Researcher: The target is an FeS cluster biogenesis domain-containing protein from Lactobacillaceae.

Target sequence: MMDLTFSDEAQTKLAPKMTAGDVLLLDLDDGIGPLSPYLKENGLMYQLFICPKTKVPSSFTKHFQTSLGPVYFTDVTEVYLDEHMKITYKPVQNRFELQSDQQIMESSLDLVNLNEQKNF

Starting minibinder sequence: DERERRLYRALRSFLRRALKEQPPPLTEEEEDRLMRRYVELTGIVLDETHRRIFREVLAEIAAQ

Modeller: Every complex here is a computed model, and every binding outcome is a prediction drawn from it, not a measurement.

Researcher: What does the binder swap Arg9Tyr do in the first round?

Modeller: It comes out behind the starting design in the prediction. On binder helix 1, tyrosine keeps arginine's backbone hydrogen bond to target Gln103 and adds packing there. However, some packing elsewhere against target Leu44, Tyr80 and Glu83 disappears, which may outweigh the gain. The starting design remains the parent sequence, the best so far, which each round builds on and is compared with.

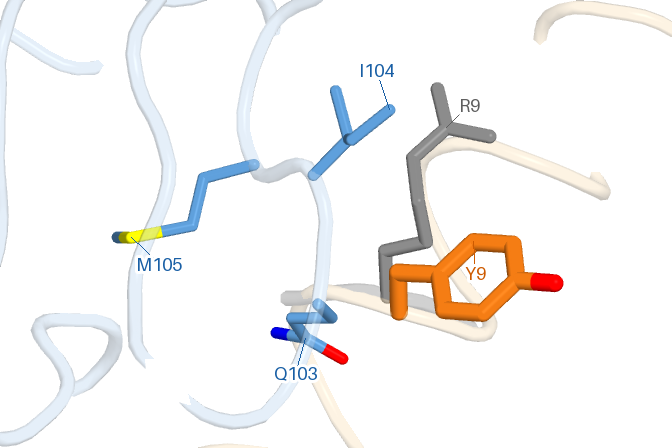
Arg9Tyr beside target Gln103, Ile104 and Met105, with the old side chain gray, the new one orange and target residues blue. Dashes in these pictures mark polar contacts in a single prediction; only those that persist from model to model count as bonds in the text.

Researcher: How about Leu11Phe with Ser13Glu, also on helix 1?

Modeller: The predicted effect is strongly negative, with no reliable placement on the target. Binder Leu11 only grazes target Tyr80, whereas binder Ser13 hydrogen-bonds to target Asp82, Gln103 and the Tyr80 backbone. Glutamate might repel that aspartate, but either swap could be responsible.

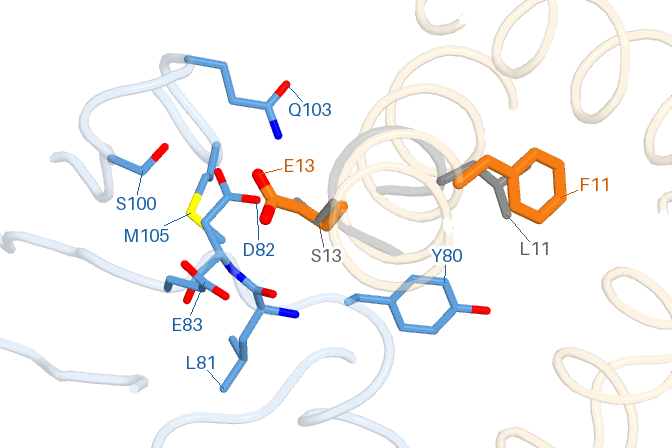
Leu11Phe and Ser13Glu overlaid on the parent pose, near target Tyr80, Asp82 and Gln103.

Researcher: And Leu41Glu, on helix 2?

Modeller: That is a far poorer predicted binder. Leucine rests against target Val79, while the variant has no dependable pose. A carboxylate probably suits this nonpolar contact badly, especially with target Glu78 next along the chain.

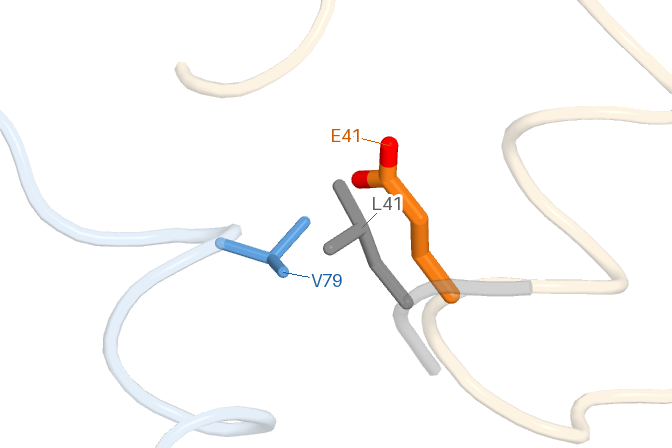
Leu41Glu beside target Val79.

Researcher: What happens with Arg3Tyr and Arg9His together?

Modeller: The pair comes out behind in the prediction. Binder position 3, early in helix 1, trades a salt bridge with target Asp30 for packing against target Gly43 and Leu44. Histidine retains the backbone bond to target Gln103. These contacts don't establish which swap carries the cost.

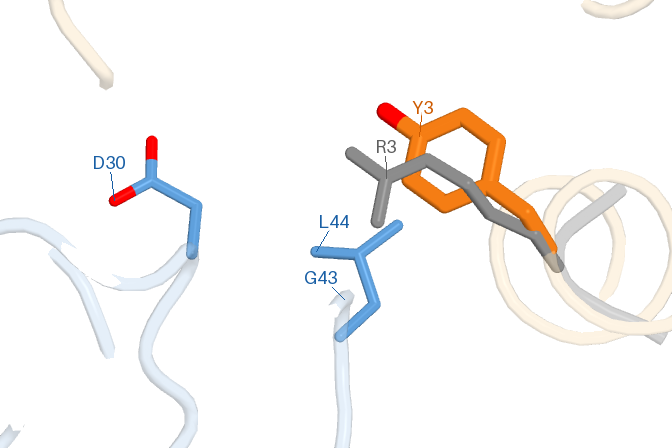
Arg3Tyr with target Asp30, Gly43 and Leu44.

Researcher: What about Arg6Pro?

Modeller: It falls far behind in the prediction, and its placement is uncertain. Binder Arg6 lays its chain against target Leu44 and Met45 and pairs its charge with target Glu106. Proline lacks both the reach and the charge, and may also distort helix 1 here.

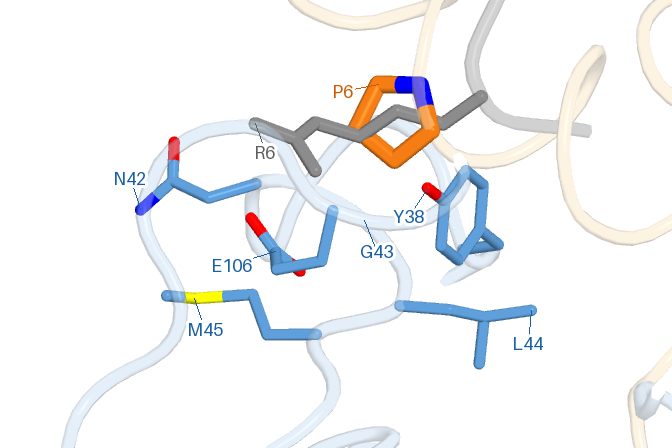
Arg6Pro near target Leu44, Met45 and Glu106.

Researcher: How does Lys20Ser fare alongside Leu41Glu?

Modeller: The predicted effect is heavily negative, without a trustworthy pose. Serine cannot reproduce the salt bridge from binder Lys20 to target Glu83. But Leu41Glu, beside target Val79, is already damaging alone, so the serine's share is unknown.

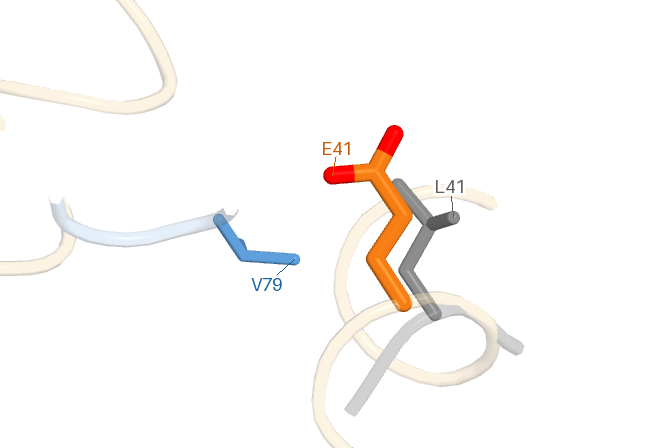
Leu41Glu superimposed on the parent pose beside target Val79.

Researcher: And Arg3Asn by itself?

Modeller: The prediction is essentially unchanged. The salt bridge to target Asp30 goes, asparagine finds no lasting partner, and binder Arg16 stops packing against target Gln102. That bridge therefore looks dispensable. The swap is not carried forward.

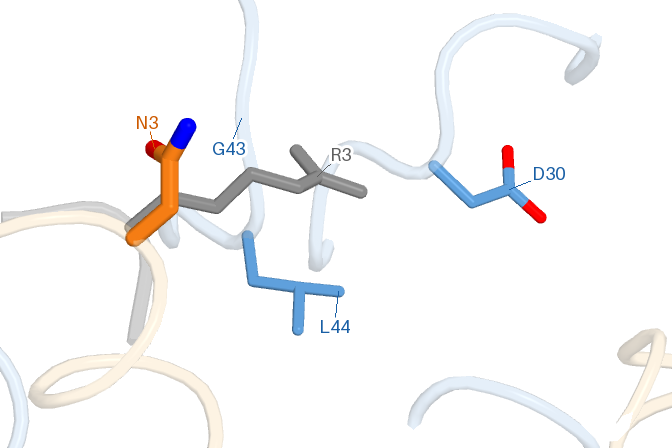
Arg3Asn with target Asp30, Gly43 and Leu44.

Researcher: What comes of Arg6Val plus Ala10Phe?

Modeller: A much poorer predicted binder, with no clear position on the target. Valine cannot span from target Leu44 and Met45 to Glu106 as arginine does. Phenylalanine might also crowd the spot where binder Ala10 meets target Tyr80, though the effects can't be separated.

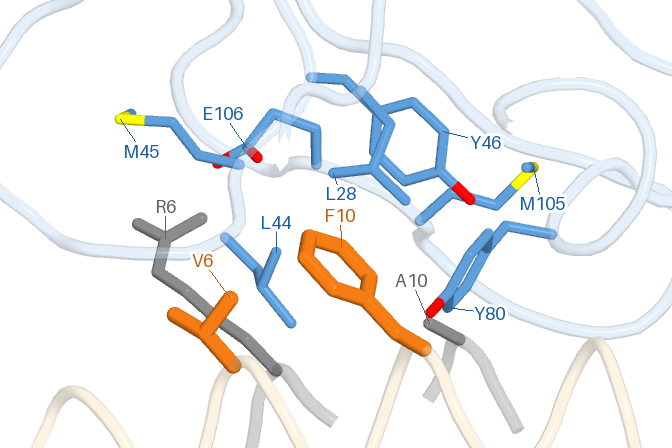
Arg6Val and Ala10Phe among target Leu44, Met45, Tyr80 and Glu106.

Researcher: How about Arg9Leu with Arg17Trp?

Modeller: They come out far behind in the prediction, leaving the pose unresolved. Binder Arg9 has a backbone bond to target Gln103. Binder Arg17 touches target Met2 and Glu83 and hydrogen-bonds to the target backbone at Glu78, Val79 and Leu81. Tryptophan probably cannot sustain that network, although leucine may contribute too.

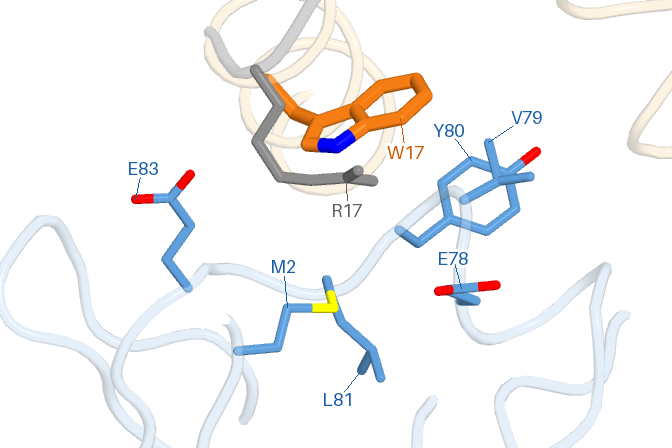
Arg17Trp overlaid on the parent pose, near target Glu78, Val79, Leu81 and Glu83.

Researcher: And Ser13Arg with Arg16Pro?

Modeller: The predicted effect is sharply negative, and no convincing pose emerges. Arginine may be too bulky for serine's place against target Tyr80. Proline replaces a side chain that leans on target Gln102 and could bend helix 1. Either might explain it.

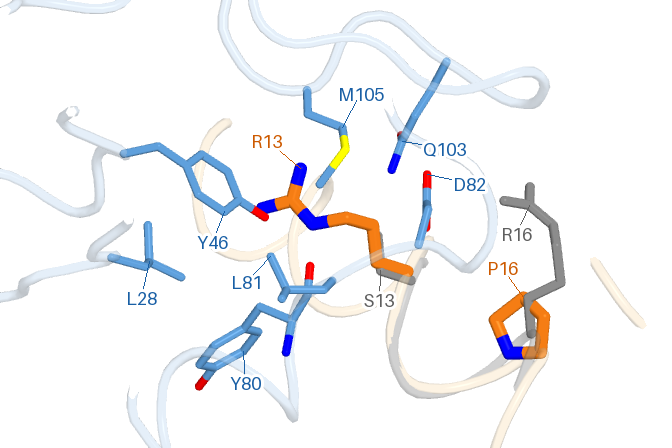
Ser13Arg and Arg16Pro laid onto the parent pose, near target Tyr80, Asp82 and Gln103.

Researcher: What do Leu7Tyr and Lys20Glu do?

Modeller: They make a far poorer predicted binder that cannot be placed reliably. Binder Leu7 has a hydrophobic contact with target Leu44, where tyrosine may fit less well. Glutamate reverses the charge that pairs with target Glu83, plausibly turning attraction into repulsion. Neither swap can be singled out.

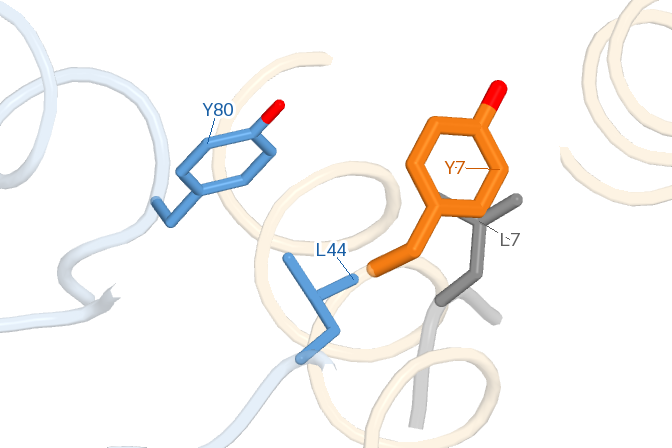
Leu7Tyr superimposed on the parent pose, with target Leu44 and Tyr80.

Researcher: What does Arg9Phe give?

Modeller: A large negative predicted effect. Like tyrosine, phenylalanine keeps the backbone bond and lies against target Gln103. Meanwhile, binder Ser13 loses its packing with target Tyr80 and its bond to target Asp82, and binder Arg17 leaves target Glu83. An aromatic ring this large seems to unsettle neighboring contacts.

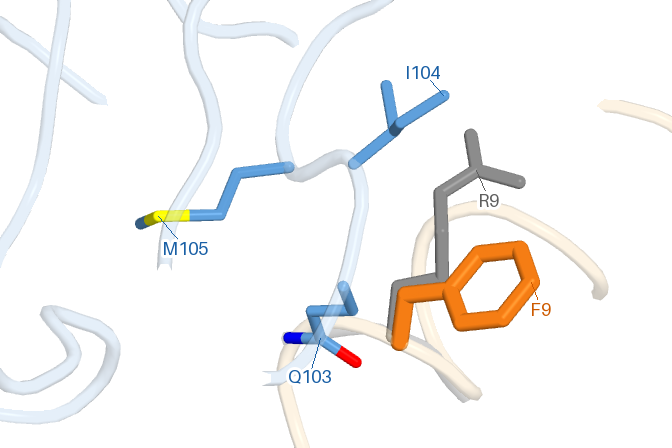
Arg9Phe beside target Gln103, Ile104 and Met105.

Researcher: How does Phe14Ile fare?

Modeller: It lands far behind in the prediction, without a settled pose. Binder Phe14 reaches from helix 1 to target Val79. Isoleucine is also hydrophobic, but shorter and branched near the backbone, so shape probably matters here.

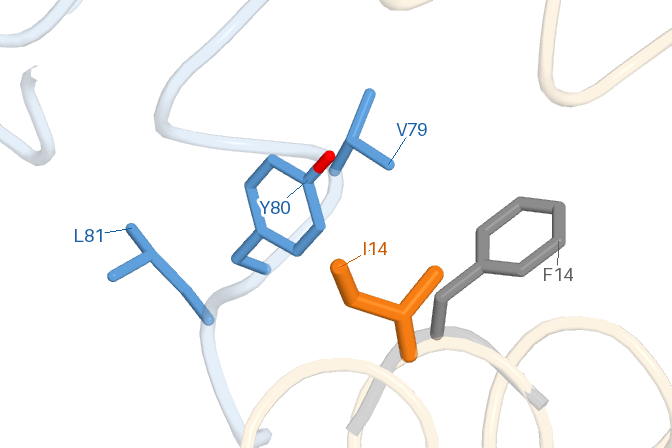
Phe14Ile overlaid on the parent pose, near target Val79, Tyr80 and Leu81.

Researcher: And Arg17Ala together with Lys20Pro?

Modeller: The predicted effect is strongly negative, and the binding geometry is uncertain. The pair removes both arginine's hydrogen bonds to the target backbone and lysine's salt bridge to target Glu83. Either loss, or helix strain from proline, could be the cause.

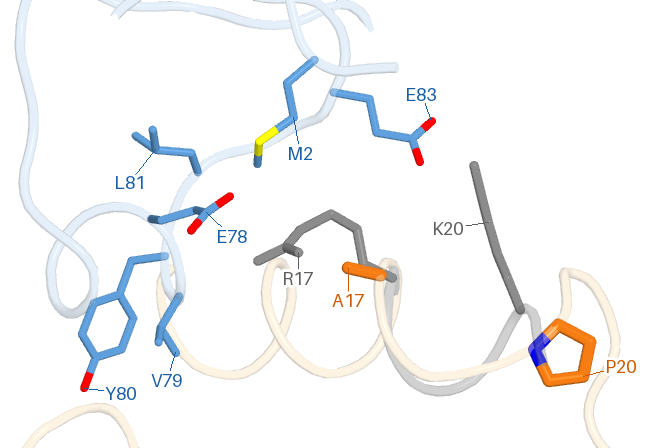
Arg17Ala and Lys20Pro laid onto the parent pose, near target Glu78, Val79, Leu81 and Glu83.

Researcher: What about Ala10Leu with Leu41Lys?

Modeller: They come out about level in the prediction, so the parent sequence stays. Where alanine touches only target Tyr80, leucine also reaches target Leu28, Leu44 and Tyr46. Binder Arg6 gains a bond to the backbone of target Leu44, while binder Leu7 loses contact with that residue. Lysine preserves the packing against target Val79, presumably through its long hydrocarbon stem. Gains and losses may cancel.

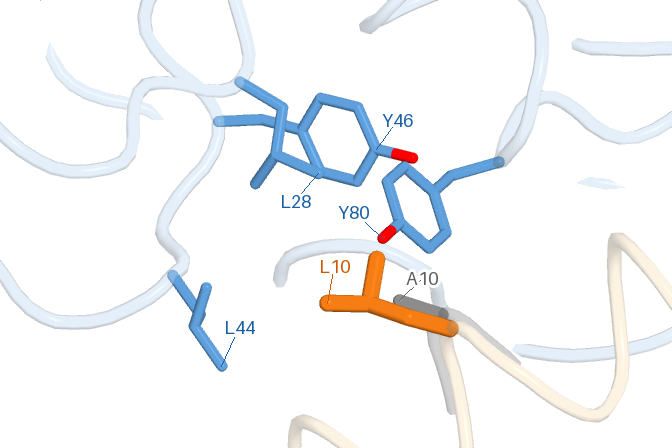
Ala10Leu among target Leu28, Leu44, Tyr46 and Tyr80.

Researcher: What happens with Arg6Trp?

Modeller: It is a far poorer predicted binder, with no well-defined place on the target. Tryptophan offers plenty of nonpolar surface for target Leu44 and Met45, but cannot replace arginine's salt bridge to target Glu106. The proline and valine variants also fall far behind, suggesting that this position needs a long, flexible side chain with a positive tip.

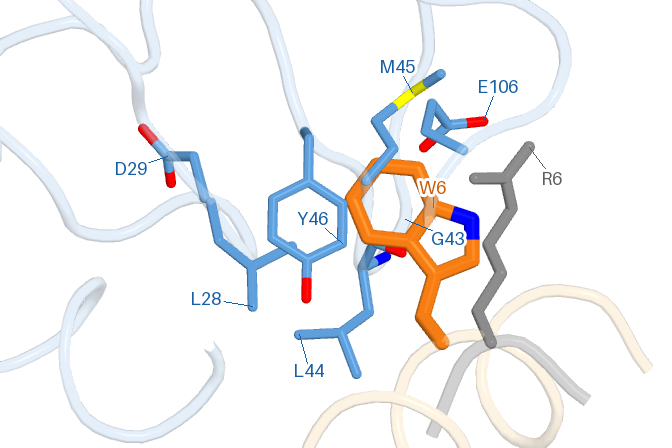
Arg6Trp overlaid on the parent pose, near target Leu44, Met45 and Glu106.

Researcher: What does Arg51Ala, on helix 3, do?

Modeller: It comes out ahead in the prediction and joins the parent sequence. Neither residue makes a persistent target contact, and binder Arg12 loses a hydrogen bond to target Gln103, so the contacts don't explain the gain. Alanine's preference for helices might help.

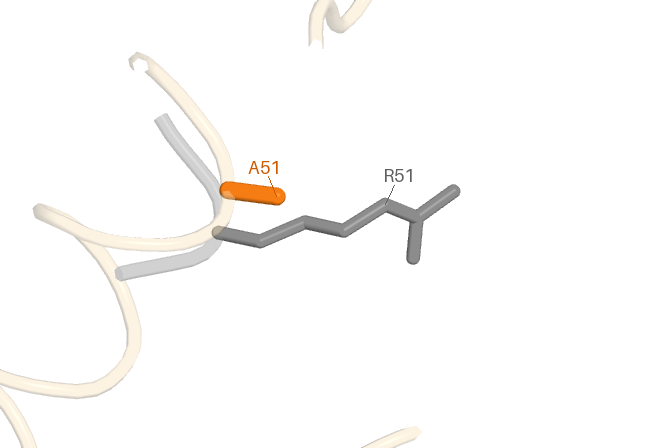
Arg51Ala, with no target residue close enough to be drawn.

Researcher: And Ser13Pro with Leu41Lys, added to that parent sequence?

Modeller: The predicted effect is strongly positive, and both swaps are kept. Proline gives up serine's hydrogen bonds but extends its packing from target Tyr80 to Leu81, Asp82 and Gln103. Lysine rests against target Val79, as leucine does. Elsewhere, binder Arg16 gains a hydrogen bond to target Gln103, while binder Arg17 loses its packing with target Met2 and Glu83 and its bond to the Glu78 backbone.

Proline often strains a helix, but here its compact ring may fit the target well enough to compensate. Neither swap appears alone, so the credit belongs to the pair.

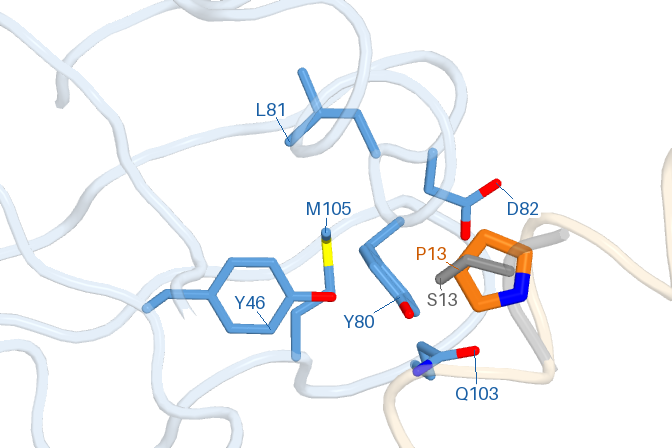
Ser13Pro among target Tyr80, Leu81, Asp82 and Gln103.

Researcher: Which design is best overall?

Modeller: The one carrying Ser13Pro, Leu41Lys and Arg51Ala. It is a far better predicted binder than the starting design, and its interface is modelled with confidence.

Final sequence: DERERRLYRALRPFLRRALKEQPPPLTEEEEDRLMRRYVEKTGIVLDETHARIFREVLAEIAAQ

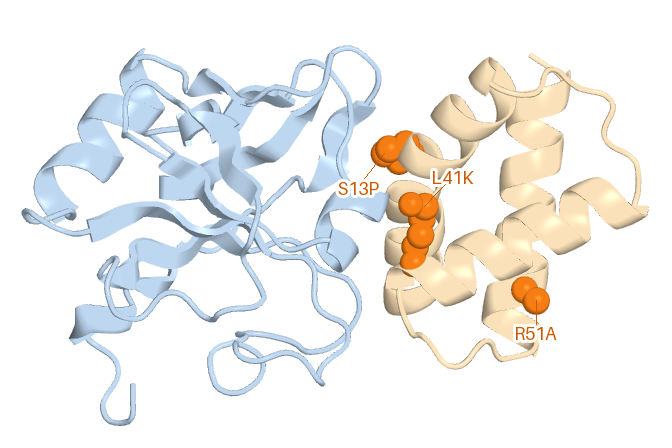
The whole final complex, with the target pale blue, the binder pale orange and the side chains from Ser13Pro, Leu41Lys and Arg51Ala as orange spheres.

Researcher: What does this target want from a binder?

Modeller: The predictions favor two helices closing around target Val79 and Tyr80, using binder Ala10, Pro13 and Phe14 on helix 1 and Tyr38, Lys41 and Thr42 on helix 2. Position 13 appears to need a compact residue, position 14 favors phenylalanine over isoleucine, and position 41 suits a hydrocarbon stretch without negative charge.

On either side of that patch, they favor keeping binder Arg6, which lies along target Leu44 and Met45 and pairs with target Glu41 and Glu106, and probably binder Arg17, which bonds to the target backbone at Val79 and Leu81. The salt bridge from binder Arg3 looks optional.

They disfavor glutamate at binder position 41 and aromatic rings at 6 or 9. Long charged residues at 13 and proline at 16 or 20 are also suspect, though that evidence comes only from paired swaps. Extra packing at one position seems not to be enough if it costs contacts along the rest of the helix.